Student: The target is a putative modified peptide from Xanthomonadaceae: MSSPSHAPLPTDIADRLLELLSTDDAFRQVFQKNPTAALSELGYEPARIQLESQDGPPGQGSAFYCMTSQQLASKEEIIQARKELAGHLAATGNHHVVFCFEAGKIASRVSRK

The starting design is an antibody Fv: VH: EVQLLESGGGLVQPGGSLRLSCAASGFTFLSLFMSWVRQAPGKGLEWVSAIIWIIDLTYYADSVKGRFTISRDNSKNTLYLQMNSLRAEDTAVYYCAKRILWNYTFDFWGQGTLVTVSS VL: DIVMTQSPDSLAVSLGERATINCKSSQSLLESSYKKNRLAWYQQKPGQPPKLLIYWASTRASGVPDRFSGSGSGTDFTLTISSLQAEDVAVYYCQQYYDISVTFGQGTKVEIK

A model of the two together, with the target as the first chain:
Amino acid sequence: MSSPSHAPLPTDIADRLLELLSTDDAFRQVFQKNPTAALSELGYEPARIQLESQDGPPGQGSAFYCMTSQQLASKEEIIQARKELAGHLAATGNHHVVFCFEAGKIASRVSRK
Amino acid sequence: EVQLLESGGGLVQPGGSLRLSCAASGFTFLSLFMSWVRQAPGKGLEWVSAIIWIIDLTYYADSVKGRFTISRDNSKNTLYLQMNSLRAEDTAVYYCAKRILWNYTFDFWGQGTLVTVSS
Amino acid sequence: DIVMTQSPDSLAVSLGERATINCKSSQSLLESSYKKNRLAWYQQKPGQPPKLLIYWASTRASGVPDRFSGSGSGTDFTLTISSLQAEDVAVYYCQQYYDISVTFGQGTKVEIK
């Protein structure tokens, strides 16, 4: 059984997420520690629901697991890949988990044509 | 609906202590980013302290560092401000406020609680 | 700390006329990647907590009437009330949020002439 894909994000939520990850050190720290909590703060209802039944950062069974990272990509890397990341975040995925925010890995993980 | 209710204000002598409480309801998203903001009588707004709960980060204005401690109790959905070594210039209405993590503005405010520090 | 300075300290304006409040910051509030100014405006009526009017220098918060507009960039910002109403009598504050250690201007009292 394949790992669950990320939940599709509405375009406005994805745009807000990418802006904050590109510009805001405190938000980046929250996101790296717990992407579900950061998405809940942006008003993304599925993240809020998961956070209430919660247990800290998303694990392998969570739809948000693909947003975790061992080292969060730099602000500049996210800016340079913004269009590809926005498309990736909004897509309904049924594929293997792609850690799209891992430092140095964005281009290889989201640049599929 | 989000509601914030401060309590614990009162009259205290210089050098004394008080603990303010802010009971919050209607708010799973509010657990992330909370602040205390004060307003001396007839004066403007001054940010005092903030907490981002999930990453255990606290922030303080220089005027209160070492004297005030912000904290929360997750089980009670309550924010606290422990104020020690109080000075006359700490006299103010103290507001509990929710900040929007994504732009740091204050979108929900309590009614405030008055702290008066005088001999 | 980023120092916020408002002018004037008080302002008397006839009903239906334009009120203009200025705010200067001691450093630029412009985030260069997204070209957004991290400045907000608040209205505070007597005996009430502040109410958010404007964020990102020019974006009105939900429910704020169209007569309120914000402009400016970098270090110089303006709040304009295009046609002053009786309910607009209040003290107005600018606020920087470039840093998590936010600061406010000293306030501008707006009265009816």

How does it sit?

Tutor: Structures and binding effects here are all predictions, plausible but unmeasured. Numbering runs sequentially along each chain; HC and LC mark heavy- and light-chain residues, and unmarked residues are the target's.

The Fv lies against a mostly helical surface. In CDR-H3, HC L101 touches F27, V30 and E41, HC W102 covers L20 and L42, and HC Y104 hydrogen-bonds to D24. CDR-H2 meets V30 and its neighbours, while CDR-L1 reaches E19, T23 and R82. This design is our first template.

Student: What do HC R99I and HC Y104D do?

Tutor: The modelled interaction gets much weaker, with no reliable pose. HC R99 only grazes E41 in the template, whereas aspartate replaces the tyrosine bonded to D24. Facing acids probably repel, though the substitutions aren't tested separately.

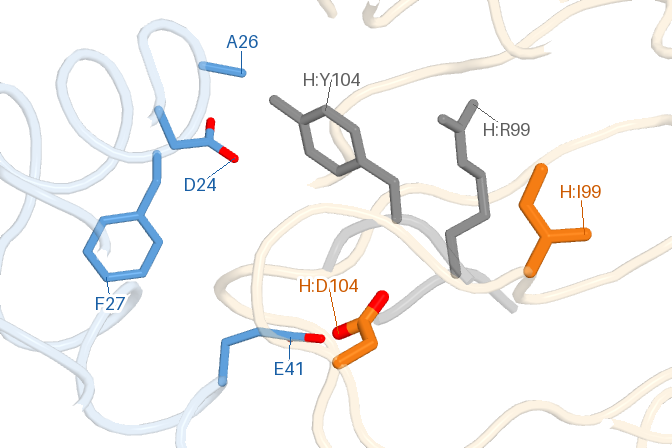
HC Y104D and HC R99I overlaid on the template's pose near D24 and E41, with old side chains gray, new ones orange and target residues blue. Dashes in these pictures mark polar contacts in a single prediction; some don't hold up in repeat predictions, and the text doesn't count them.

Student: And HC I55T with HC Y104L?

Tutor: Again the modelled interaction is far weaker, and placement is uncertain. Threonine offers less nonpolar surface to Q29, V30 and K33, and leucine's side chain cannot hydrogen-bond to D24. Either could matter.

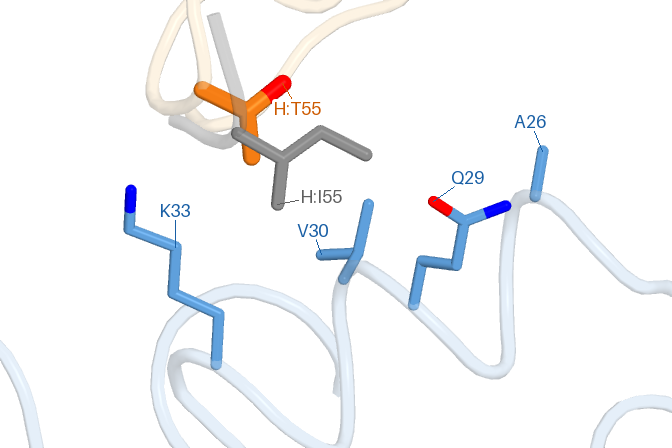
HC I55T overlaid on the template's pose beside Q29, V30 and K33.

Student: What about HC F29E, HC Y104H and LC E31L?

Tutor: This mutant weakens the modelled interaction and has no dependable pose. HC F29 has no lasting target contact to lose, but histidine may not reach D24 as tyrosine does, and LC E31's contact with T23 may suffer.

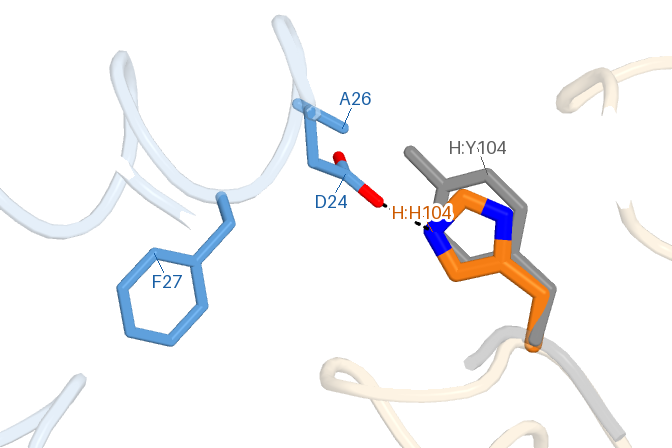
HC Y104H near D24, A26 and F27.

Student: Suppose we make HC L32F, HC I54W and HC L57M?

Tutor: The modelled interaction weakens sharply, leaving the pose unresolved. HC L32 rests against E41, and HC I54 against V30 and N34, so aromatic rings might crowd both spots. HC L57 only brushes Q29.

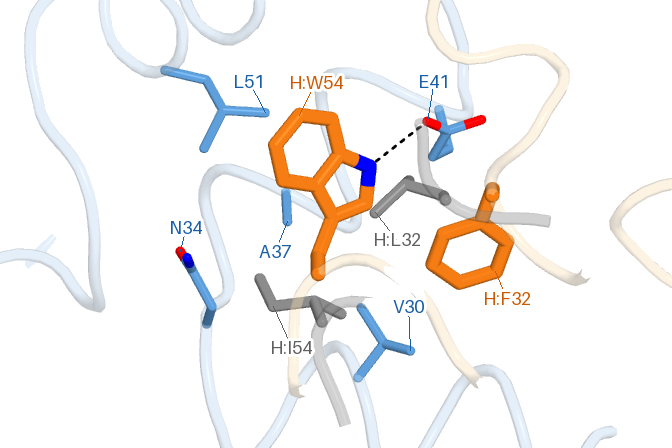
HC I54W and HC L32F among V30, N34, A37 and E41.

Student: How about HC L32I, HC L101T and LC R38L?

Tutor: A much weaker modelled interaction results, without a trustworthy pose. Threonine shrinks HC L101's nonpolar surface against F27 and V30, isoleucine reshapes the side chain meeting E41, and leucine cannot keep LC R38's hydrogen bond to the T23 backbone. Their shares are unknown.

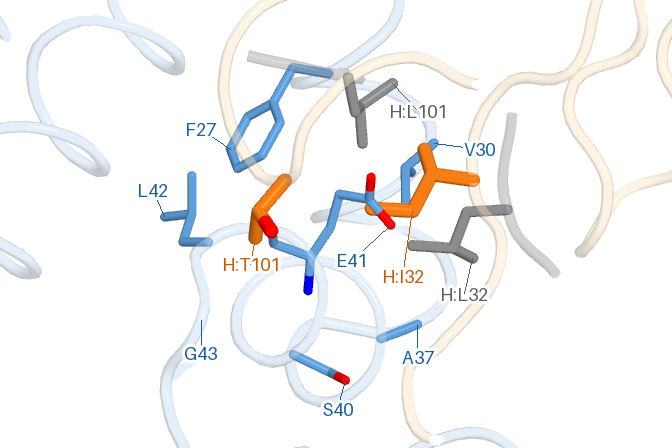
HC L101T and HC L32I overlaid on the template's pose near F27, V30 and E41.

Student: What happens with HC L32K and LC W56E?

Tutor: The modelled interaction is about unchanged, so the template stays. Lysine loses leucine's contact with E41, but HC S31 gains a hydrogen bond there, perhaps compensating. The glutamate, like the tryptophan, only skims R16; nearby opposite charges don't guarantee a salt bridge.

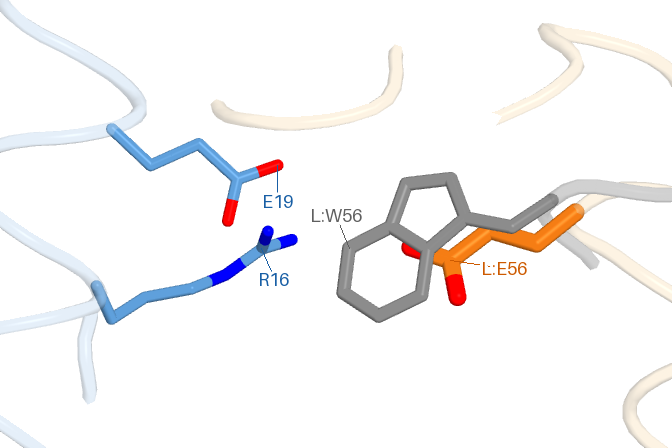
LC W56E near R16 and E19.

Student: And HC I52P with HC Y104R?

Tutor: The modelled interaction becomes far weaker, with no settled pose. Arginine could in principle pair with D24 in tyrosine's place, but may fit poorly. Alternatively, proline may distort CDR-H2, where HC I52 lightly touches A26 and V30.

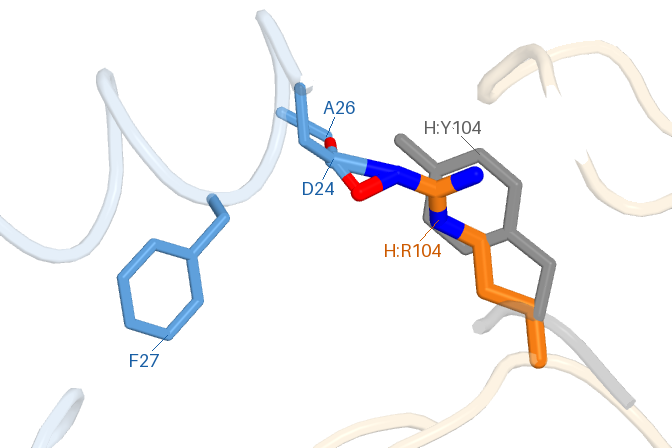
HC Y104R near D24, A26 and F27.

Student: What of HC I100S and HC W102E?

Tutor: They greatly weaken the modelled interaction, and the Fv cannot be placed reliably. The large ring covering L20 and L42 is gone. HC I100 hardly meets E41, but might support the loop's shape.

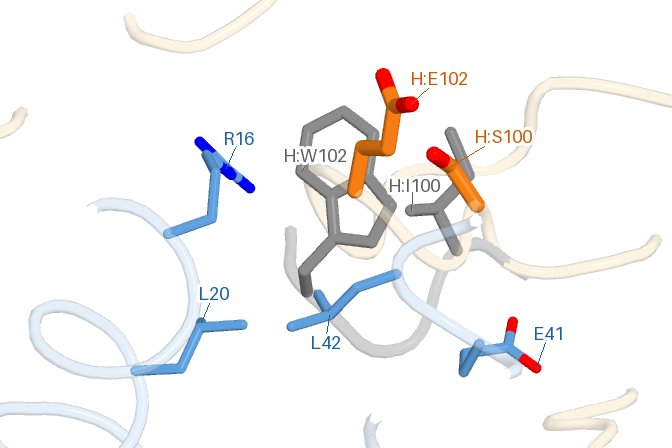
HC W102E and HC I100S overlaid on the template's pose near R16, L20, E41 and L42.

Student: How do HC L32F, HC Y104L and LC S33N fare?

Tutor: The modelled interaction is much weaker and the pose doubtful. Possible crowding at E41 accompanies the loss of tyrosine's hydrogen bond to D24. LC S33 has just a faint contact with I79.

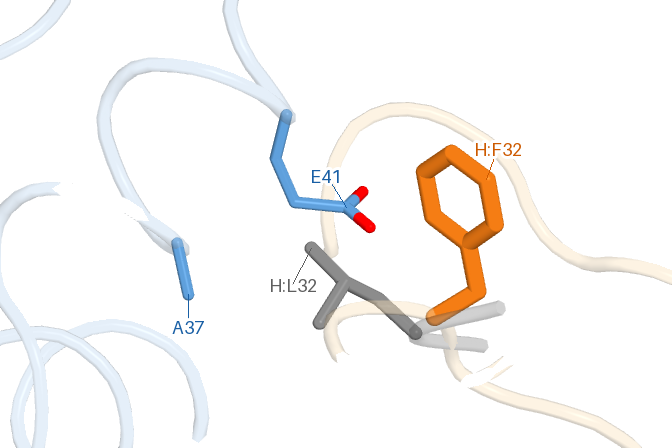
HC L32F beside A37 and E41.

Student: And HC S31L with HC Y104K?

Tutor: The modelled interaction gets much stronger, and this mutant becomes the template. Lysine replaces tyrosine's hydrogen bond and packing with a salt bridge to D24. Neither residue at HC 31 holds a target contact, so the charge pair is the likelier cause, though it isn't isolated. The arginine mutant may differ through shape or its accompanying proline.

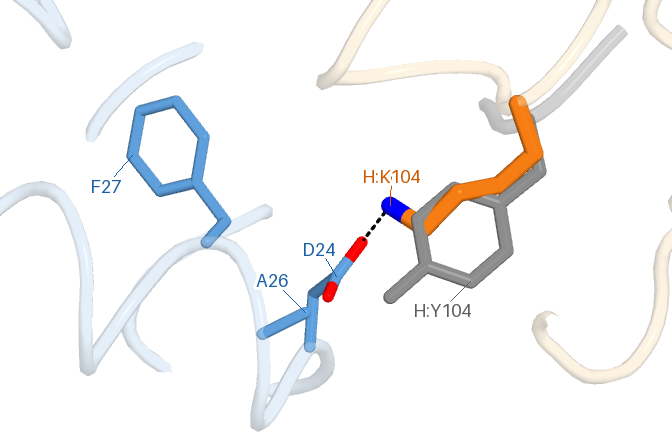
HC Y104K near D24, A26 and F27.

Student: From that template, what do HC L32F and HC L101H do?

Tutor: They make the modelled interaction far weaker, with no credible pose. HC L101 nestles against F27 and V30 and bonds to E41 through its backbone; polar histidine probably suits that spot poorly. HC L32F, beside E41, is also suspect.

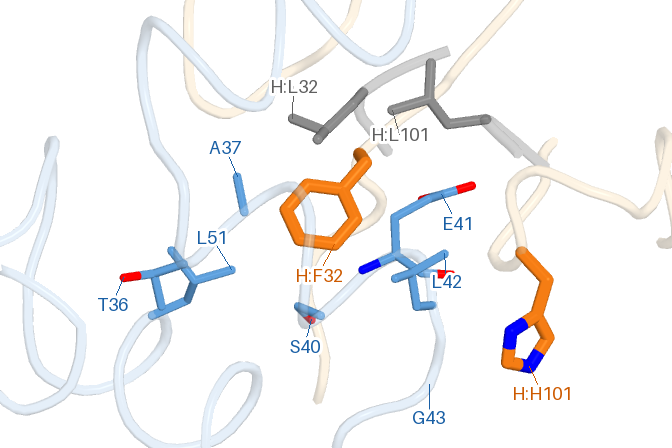
HC L32F and HC L101H near A37, E41 and L42.

Student: What about HC I54V, HC I100S and HC W102E?

Tutor: The modelled interaction again weakens greatly, and no pose is dependable. Valine trims the side chain meeting V30 and K33. The other two repeat an earlier pairing, removing HC I100's bulk and a tryptophan that now touches R16, L20 and L42 and hydrogen-bonds to E41's backbone.

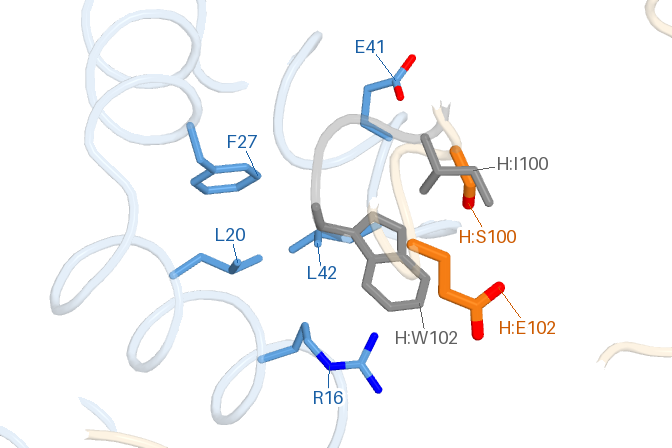
HC W102E and HC I100S overlaid on the template's pose near R16, L20, E41 and L42.

Student: And HC L57S, HC W102E and LC S33T?

Tutor: Here the modelled interaction is stronger, giving a new template. Glutamate gives up the bond to E41's backbone but keeps contact with L20 and L42 and forms a salt bridge with R16. LC T33 settles against I79, where serine only brushed T23, and HC 57 still just grazes Q29. Credit cannot be divided, but the result casts suspicion on HC I100S in the earlier HC W102E mutants.

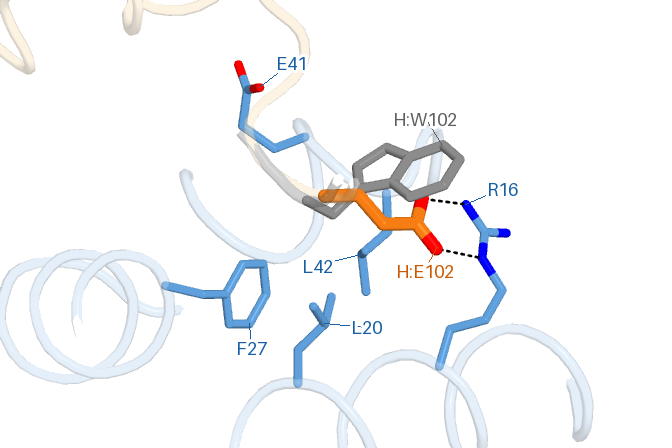
HC W102E among R16, L20 and L42.

Student: What do HC I54V and LC K35G do there?

Tutor: The modelled interaction holds about level, and neither is kept. Valine rests against K33, replacing isoleucine's light touches on V30, K33, N34 and A37. LC 35 stays out of regular contact either way.

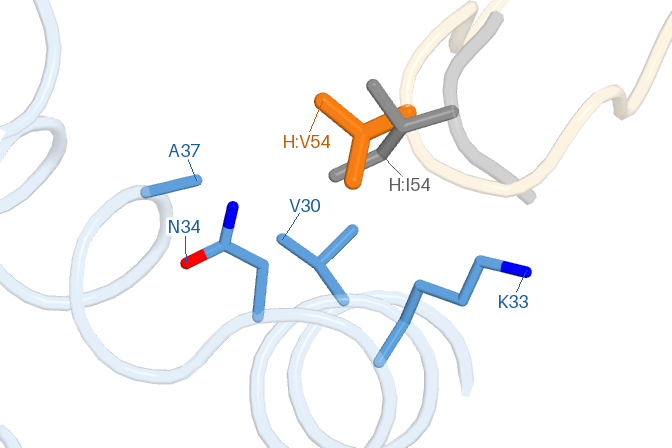
HC I54V near V30, K33, N34 and A37.

Student: And HC W53I with LC R38K?

Tutor: There is little change in the modelled interaction, so the template stands. HC 53 holds no target contact in either form, and lysine loses arginine's faint touch on T23. HC L31 gains contacts with A37 and L51, while HC L32's packing and HC L101's backbone bond to E41 disappear, possibly an even trade.

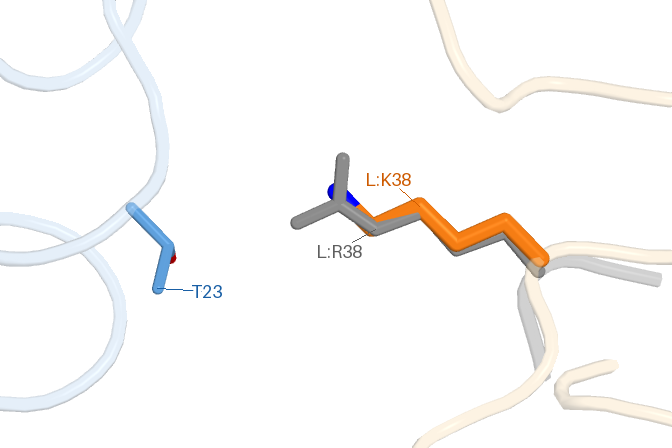
LC R38K near T23.

Student: Which design comes out best?

Tutor: The one carrying HC S31L, HC L57S, HC W102E, HC Y104K and LC S33T, with a confident pose and a much stronger modelled interaction than the start: VH: EVQLLESGGGLVQPGGSLRLSCAASGFTFLLLFMSWVRQAPGKGLEWVSAIIWIIDSTYYADSVKGRFTISRDNSKNTLYLQMNSLRAEDTAVYYCAKRILENKTFDFWGQGTLVTVSS VL: DIVMTQSPDSLAVSLGERATINCKSSQSLLESTYKKNRLAWYQQKPGQPPKLLIYWASTRASGVPDRFSGSGSGTDFTLTISSLQAEDVAVYYCQQYYDISVTFGQGTKVEIK

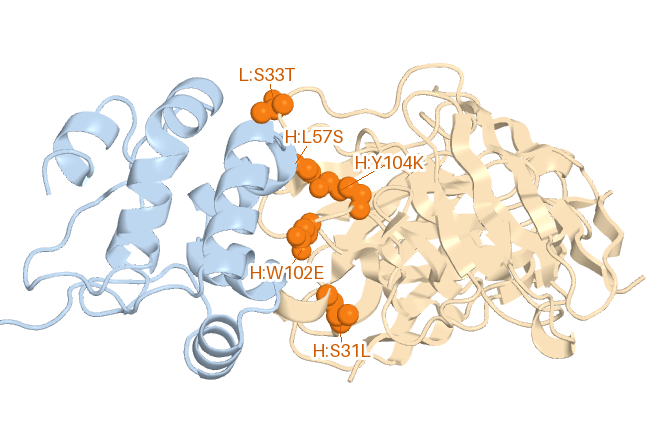
The final complex, with the target pale blue, the binder pale orange and side chains differing from the start as orange spheres.

Student: So what does this target want?

Tutor: The predictions favor a nonpolar centre flanked by matched charges. HC L101 covers F27 and V30, supported by HC L32 at V30 and E41 and HC I55 along Q29, V30 and K33. Around them, HC K104 pairs with D24, HC E102 with R16, and LC K36 with E19. LC Y34 hydrogen-bonds to S22 and R82, LC T33 meets I79, and HC F27 and HC F29 now add aromatic contacts with L51.

They disfavor mutants with polar residues at HC 101, serine at HC 100, phenylalanine at HC 32, proline at HC 52 or an acid facing D24. Positive charge alone is no guarantee at HC 104, where only the lysine mutant improves on tyrosine. Since every mutant combines substitutions, these preferences remain inferences.